Client: Which surface does this minibinder cover on the STAS/SEC14 domain-containing protein from Planctobacterium marinum?

The target sequence is: MAGFKQHGKFEAQLVGRIIVFKGTGPWNLESMNAAADEFIALTTPLYNKPWGMVGDFYGQPVHVPEAAEKLVDIVKQEKLLGRVATGLVTVHCDVPAMAKQHLKTIYGQAGEPHQFFNSTDEAIAWVNEQISAASS

The starting binder, 80 residues long, is: MTLEEMLKEKDKAVEEQKKVAKDPEELKKLIKSVEFAVRIYAEADKKGRLSKWLKNRLEVFKQFLKELKEHAEEVKKANQ

Here is the predicted structure of the unmutated complex.
């Protein structure tokens, strides 16, 4: 992430074939749109082969209703482009249990395989397993 | 996810939160966070802007809030 400036309290970097996202909620459409160009730049080289996401969440990672719908649509579209799984870390959130439940609902609505972990390292390891399984 | 499945996950989440949130000031902050989610979703519902799964989310947020408030009362009584 050399030279990346935090916008709307988010950071993202590519680790192999995984986008590792770190962000502080809550989110609305404006905050998601502000991050879109940076995400597209990271994800475009990954299309057509399996890839994944790790999210390290802070604050209240709640999406307002229109942002929740948009995120579901984005993930569905990305699954057509090789996205296979998302690892989630919610232990740093203001209300970790509510964040976990909210994110579980979003990714379930999108049909995205996901699991929750205590660290990004564990999440990355699991997502790599999903990428390997999809690459067979 | 069905509403029934969401409510089962909410029950797990409430029990996890109760184990760690025993300080009255911390509970006030947690309640305020969940009230924000309820308020935003309830306003969208009044405008007819929630799909079915998001109406279910609102119900889950409301029940989560109710149980956190009940827990806060239990903690308050235990300190008396």
């Amino acid at each position: 992430m050399a030279g990346f400036k935090q916008h709307g309290k988010f950071e993202a970097q590519l680790v192999g074939r995984i986008i590792v996202f770190k962000g502080t909620g809550p989110w609305n459409l404006e905050s998601m749109n502000a991050a879109a160009d940076e995400f597209i730049a990271l994800t475009t080289p990954l299309y057509n082969k399996p890839w994944g996401m790790v999210g390290d969440f802070y604050g209240q990672p709640v999406h307002v209703p229109e942002a929740a719908e948009k995120l579901v649509d984005i993930v569905k579209q990305e699954k057509l482009l090789g996205r296979v799984a998302t690892g989630l870390v919610t232990v740093h959130c203001d209300v970790p249990a509510m964040a976990k439940q909210h994110l579980k609902t979003i990714y379930g609505q999108a049909g995205e395989p996901h699991q929750f972990f205590n660290s990004t390292d564990e999440a990355i390891a699991w997502v790599n397993e999903q990428i390997s399984a999809a690459s067979s | 996810m069905t509403l029934e499945e969401m409510l089962k996950e909410k029950d797990k989440a409430v029990e996890e939160q109760k184990k760690v949130a025993k300080d009255p000031e911390e509970l006030k902050k947690l309640i305020k966070s969940v009230e924000f989610a309820v308020r935003i979703y309830a306003e969208a519902d009044k405008k007819g802007r929630l799909s079915k799964w998001l109406k279910n989310r609102l119900e889950v947020f409301k029940q989560f809030l109710k149980e956190l408030k009940e827990h806060a009362e239990e903690v308050k009584k235990a300190n008396q």

Consultant: It covers two helical stretches of the target, Pro65 to Val72 and Pro96 to Gln109, and the loops leading into them. The surface mixes nonpolar residues, such as Pro65, Val95 and Met98, with polar ones, such as Glu69, His102 and Thr105. All three binder helices reach it. The structures and binding effects we discuss are computed, and none is measured. Each trial alters the incumbent, the best binder so far, and is compared with it.

Client: What does Ser51→Asn do, in the loop before the binder's third helix?

Consultant: Predicted binding is essentially unchanged. Serine hydrogen-bonds to the target's Glu69, and asparagine does the same. Either small polar side chain seems able to partner that carboxylate, and the incumbent keeps Ser51.

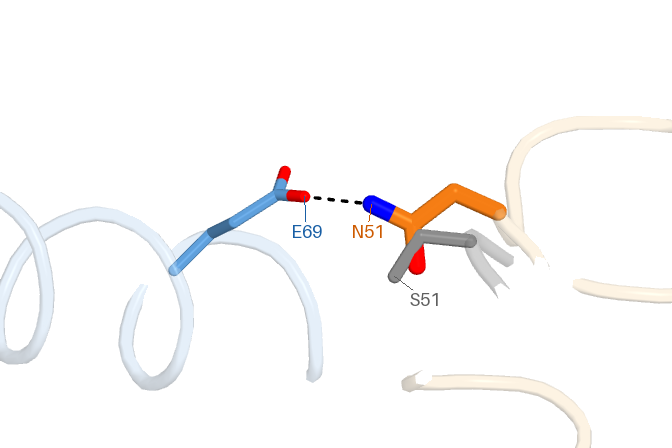
Ser51→Asn beside target Glu69, with the old side chain gray, the new one orange and the target blue. These views use one predicted model apiece and draw its polar contacts as dashes; some don't hold up in repeat predictions, and the text doesn't count them.

Client: What about Glu16→Leu in the first helix together with Leu54→Glu in the third?

Consultant: The modelled interface deteriorates sharply, and both are dropped. Binder Glu16 only grazes target Lys100, while Leu54 rests against the target's Pro65 and Glu69. The variant cannot be placed reliably, so its contacts are unknown. Repulsion between the new glutamate and Glu69 is plausible, but this trial cannot separate the substitutions.

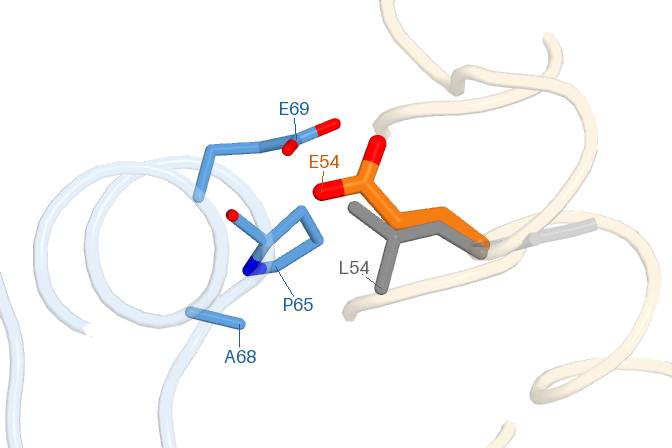
Leu54→Glu laid onto the earlier design's pose, with target Pro65, Ala68 and Glu69.

Client: How does Arg57→Lys fare, in the third helix?

Consultant: Computed binding goes up, making this the incumbent. Arginine hydrogen-bonds to the target's Gln101 and Thr105. Lysine keeps the Thr105 bond and trades Gln101 for His102, bonding to both its backbone and its side chain. Binder Val60 and Phe61 also gain contacts there, so the shorter side chain may let the helices settle together.

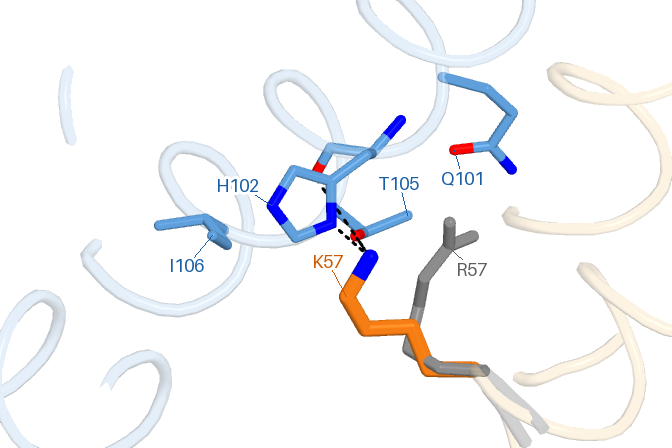
Arg57→Lys among target Gln101, His102, Thr105 and Ile106.

Client: And Leu30→Asn in the second helix, combined with Leu54→Asn?

Consultant: The modelled interaction gets stronger, and both are carried forward. Binder residue 30 touches target Val95 before and after. Asn54 still lies against the target's Pro65, but adds hydrogen bonds to its backbone and to Glu69. An amide can donate bonds that leucine cannot, which may explain the gain, though this result belongs to the pair.

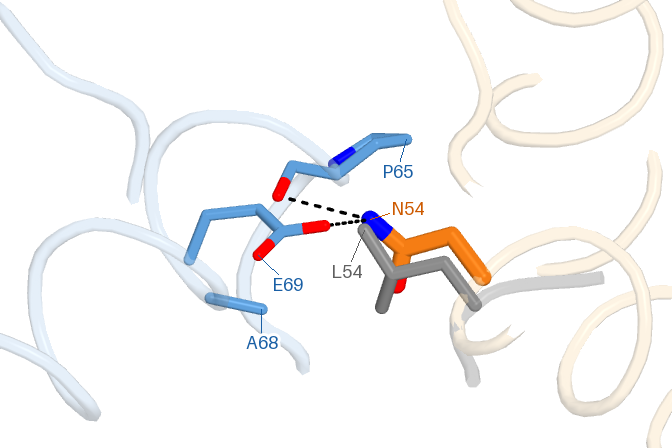
Leu54→Asn with target Pro65, Ala68 and Glu69.

Client: What happens with Ala72→Val, farther along the binder's third helix?

Consultant: Computed binding stays about level, so alanine remains. Neither side chain makes a lasting contact with the target, and the extra nonpolar bulk presumably has nothing there to cover.

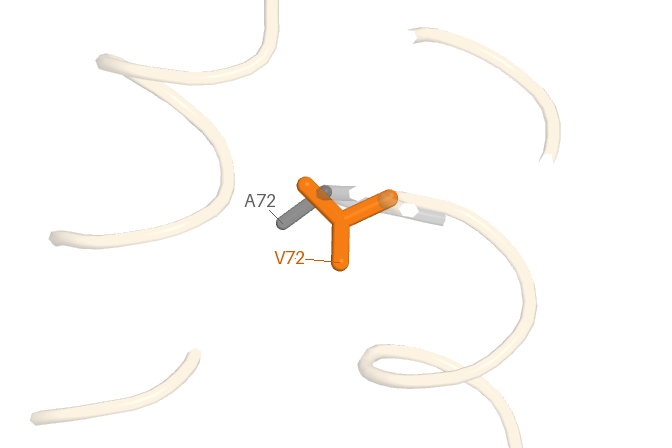
Ala72→Val on the binder, with no target residue near enough to draw.

Client: Suppose the incumbent now takes Lys57→Arg?

Consultant: Predicted binding is improved, and arginine returns to the incumbent. With the two asparagines in place, lysine merely leans on the target's Thr105, whereas arginine hydrogen-bonds to both Thr105 and His102. The preference has reversed, which suggests that the better side chain here depends on how the rest of the binder sits.

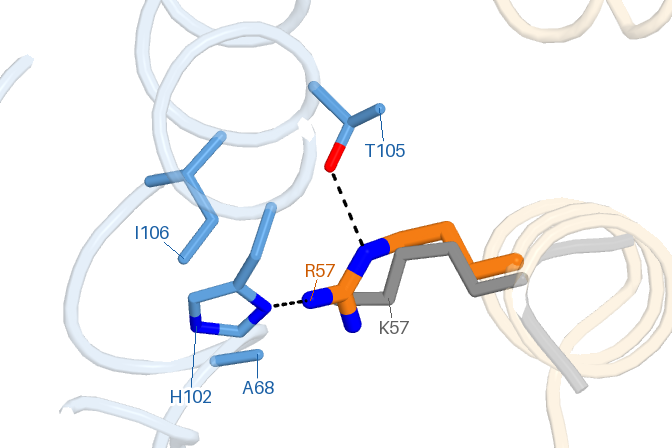
Lys57→Arg among target Ala68, His102, Thr105 and Ile106.

Client: What comes of Phe36→His in the second helix?

Consultant: The modelled interface is about as good as before, and Phe36 stays. Phenylalanine lies against the target's Pro26 and Gln60; histidine replaces that packing with a hydrogen bond to Gln60. The polar gain appears to offset the nonpolar loss.

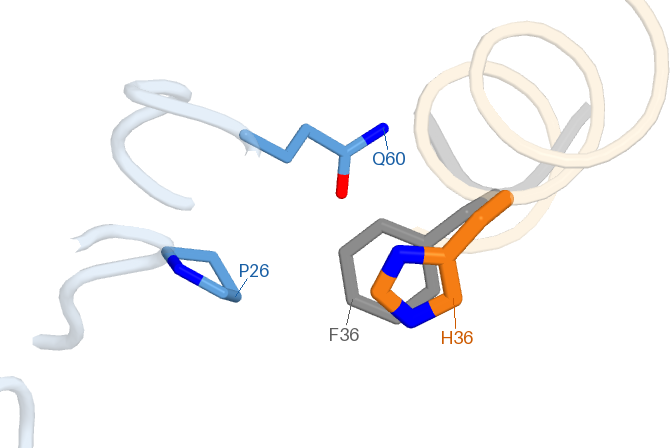
Phe36→His beside target Pro26 and Gln60.

Client: And its neighbour, Ala37→Val?

Consultant: There is no real change in predicted binding, so the incumbent stands. Alanine touches the target's Val62, and the larger valine also reaches Gln60 and Met98. The contacts do not explain why that extra packing brings no benefit.

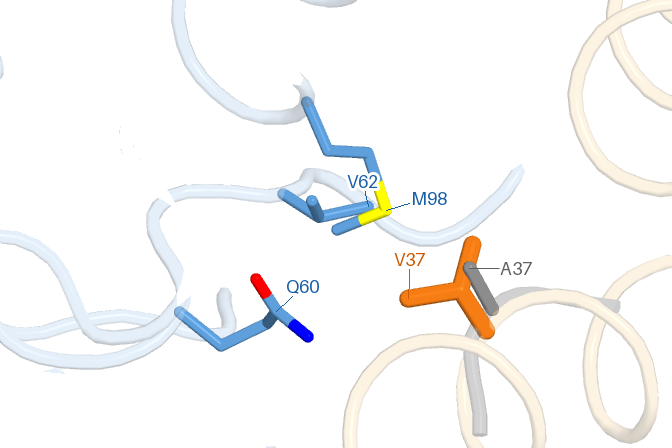
Ala37→Val with target Gln60, Val62 and Met98.

Client: What does reversing a charge with Arg57→Glu do?

Consultant: Computed binding holds roughly steady, and arginine is retained. Glutamate preserves the hydrogen bonds to the target's His102 and Thr105 and adds one to Gln101, while binder Met1 and Met6 lose contacts. These target side chains can either donate or accept, so hydrogen bonding probably matters more here than the sign of the charge.

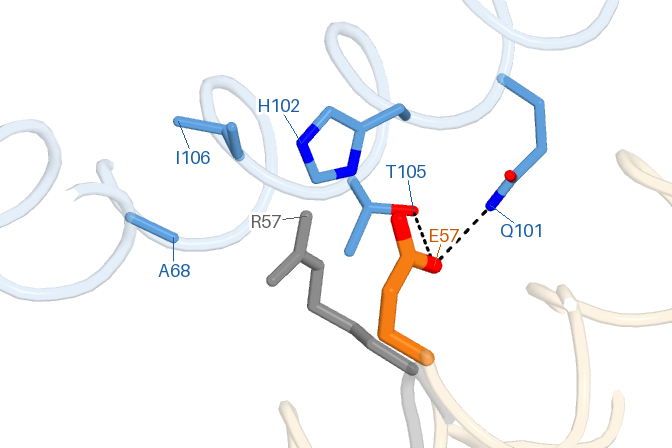
Arg57→Glu among target Gln101, His102, Thr105 and Ile106.

Client: What if Arg57→Glu comes with Leu50→Pro, in the loop before the third helix?

Consultant: Predicted binding is reduced, and neither is kept. Glu57 bonds to the same target residues as in the previous trial, but proline loses leucine's contact with target Pro65, and binder Asn54 loses its bond to that residue's backbone. Since glutamate alone is tolerated, suspicion falls on proline, by itself or in combination; its rigid ring may reshape the loop.

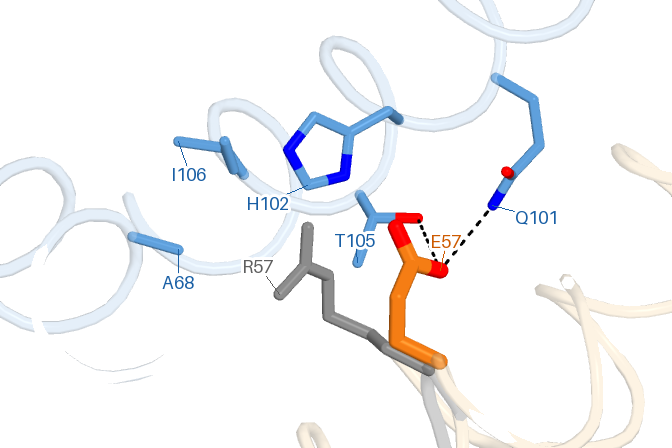
Arg57→Glu in the paired substitution, with target Gln101, His102 and Thr105.

Client: How does Asn54→Leu turn out on its own?

Consultant: The modelled interaction gets weaker, so Asn54 stays. Leucine still touches the target's Pro65 and Glu69 but cannot hydrogen-bond to either. This isolates one half of the earlier asparagine pair and supports the idea that a neutral donor suits the backbone carbonyl and carboxylate here.

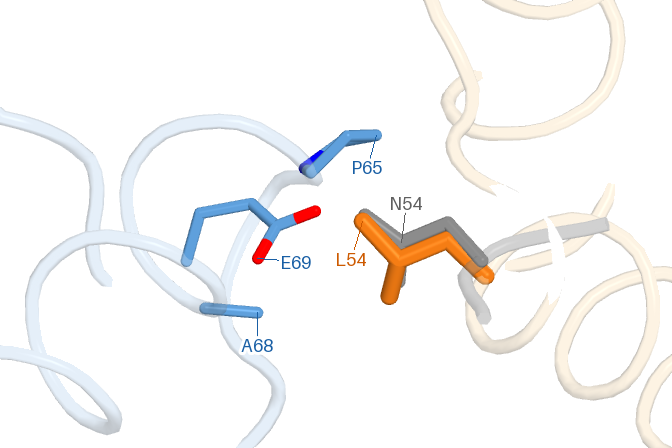
Asn54→Leu beside target Pro65, Ala68 and Glu69.

Client: What about Phe64→Gln in the binder's third helix?

Consultant: Predicted binding is much the same, and phenylalanine is kept. Its ring covers the target's Val95, Ala97 and Met98. Glutamine gives up that nonpolar patch and hydrogen-bonds to target Gln101 instead, apparently a fair exchange.

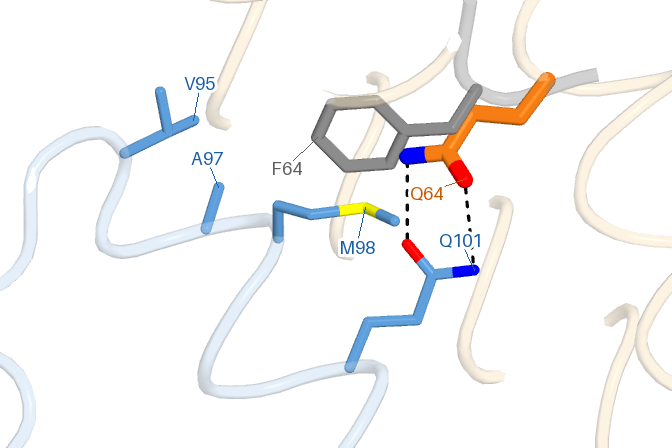
Phe64→Gln with target Val95, Ala97, Met98 and Gln101.

Client: And Trp53→His, near the start of that helix?

Consultant: Computed binding goes down, leaving Trp53 in place. Tryptophan spans both target helices, touching Ala68, Glu69 and Val72 on one and Ile106 and Gln109 on the other. Histidine retains only Gln109, so its smaller, more polar ring seems unable to bridge them.

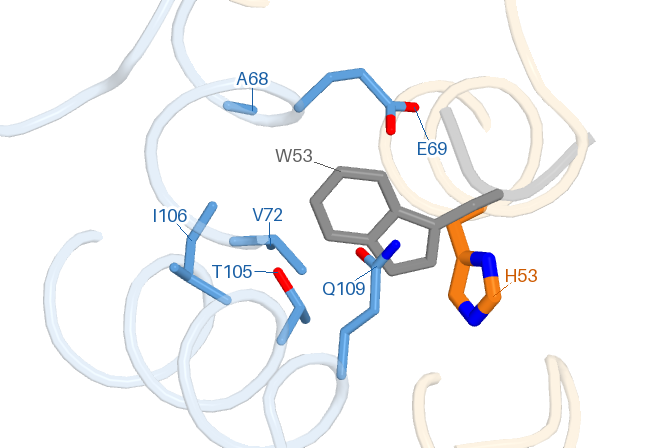
Trp53→His among target Ala68, Glu69, Val72, Ile106 and Gln109.

Client: What is the effect of Tyr41→Ala in the second helix?

Consultant: Predicted binding is greatly reduced, and the substitution is discarded. Tyrosine hydrogen-bonds to the backbone of the target's His63 and lies against Val64 and Pro65. Alanine just brushes Pro65. Removing the ring and hydroxyl together probably costs the binder an anchor on this target loop.

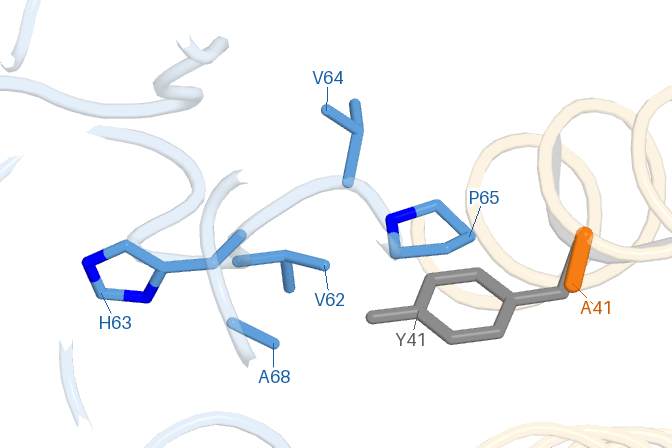
Tyr41→Ala beside target His63, Val64 and Pro65.

Client: How does Arg57→Phe compare?

Consultant: The modelled interaction gets much weaker, so arginine stays. Phenylalanine presses against the target's His102, Thr105 and Ile106 but makes none of arginine's hydrogen bonds. It likely covers polar groups without satisfying them, whereas arginine, lysine and glutamate can all offer a partner.

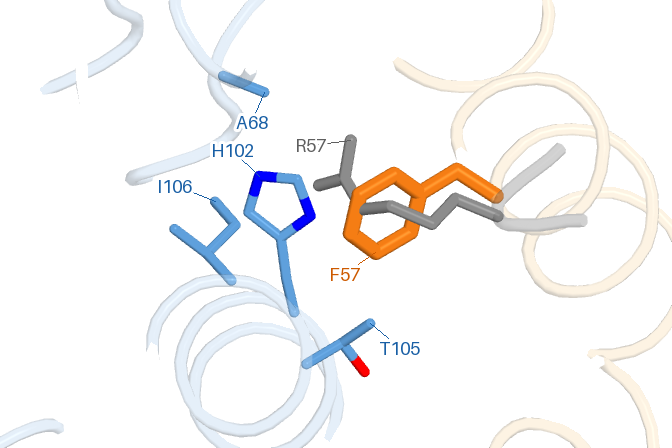
Arg57→Phe among target Ala68, His102, Thr105 and Ile106.

Client: What follows from Tyr41→Pro?

Consultant: Computed binding goes down steeply, and Tyr41 is retained. No dependable bound arrangement emerges for this variant. Like alanine, proline lacks the aromatic ring and hydroxyl that engage the target's His63 to Pro65, and it may also distort the binder's helix.

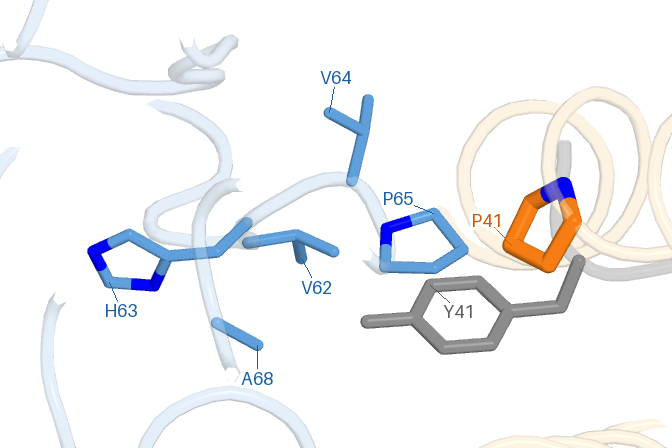
Tyr41→Pro with target His63, Val64 and Pro65.

Client: And Phe64→Asp?

Consultant: The modelled interface deteriorates, so Phe64 remains. Of the target's Val95, Ala97 and Met98, aspartate touches only Met98, and it lacks the Gln101 bond that glutamine makes. A short, charged side chain beside a nonpolar patch probably pays for shedding water and gets little back.

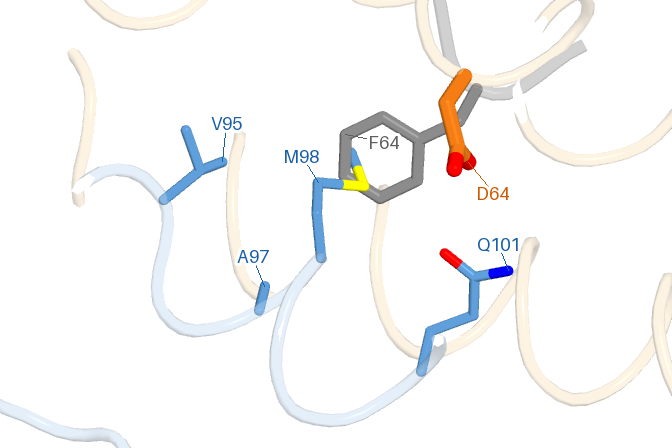
Phe64→Asp beside target Val95, Ala97, Met98 and Gln101.

Client: Which design comes out best overall?

Consultant: The best is the incumbent carrying Leu30→Asn and Leu54→Asn, with position 57 back at arginine: MTLEEMLKEKDKAVEEQKKVAKDPEELKKNIKSVEFAVRIYAEADKKGRLSKWNKNRLEVFKQFLKELKEHAEEVKKANQ

Its predicted binding is greatly improved over the start, and its interface is modelled with confidence. In this model, binder Asn30 also hydrogen-bonds to the backbone of target Asp94, although no trial isolates its contribution.

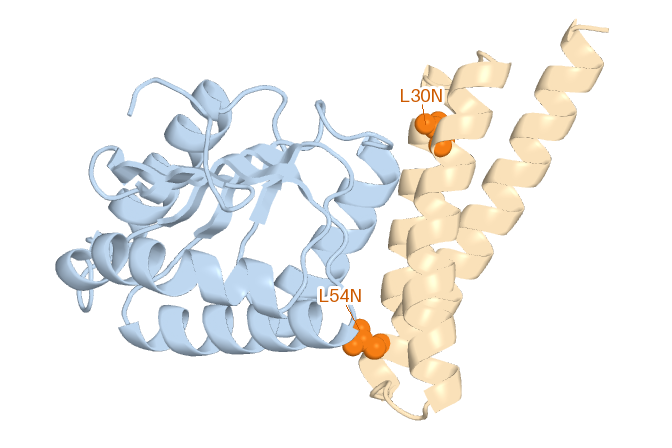
The whole final complex, target pale blue and binder pale orange, with side chains that differ from the start as orange spheres.

Client: So what does this target want from a binder?

Consultant: The predictions favor large aromatic anchors combined with well-placed polar groups. Binder Tyr41 holds the target's His63 to Pro65, and Trp53 bridges the two target helices. Binder position 54 favors a neutral hydrogen-bond donor, asparagine, facing the target's Pro65 backbone and Glu69. Position 57 favors a partner for target His102 and Thr105: arginine and glutamate both serve, while lysine's standing depends on the other substitutions. Position 64 accepts either phenylalanine's packing or glutamine's hydrogen bond, and positions 36, 37, 51 and 72 tolerate the modest changes tried.

The predictions argue against shrinking either anchor, and against proline at binder position 41, leucine at 54, phenylalanine at 57 or aspartate at 64. Proline at 50 and glutamate at 54 also look unfavorable, though each appears only alongside another substitution.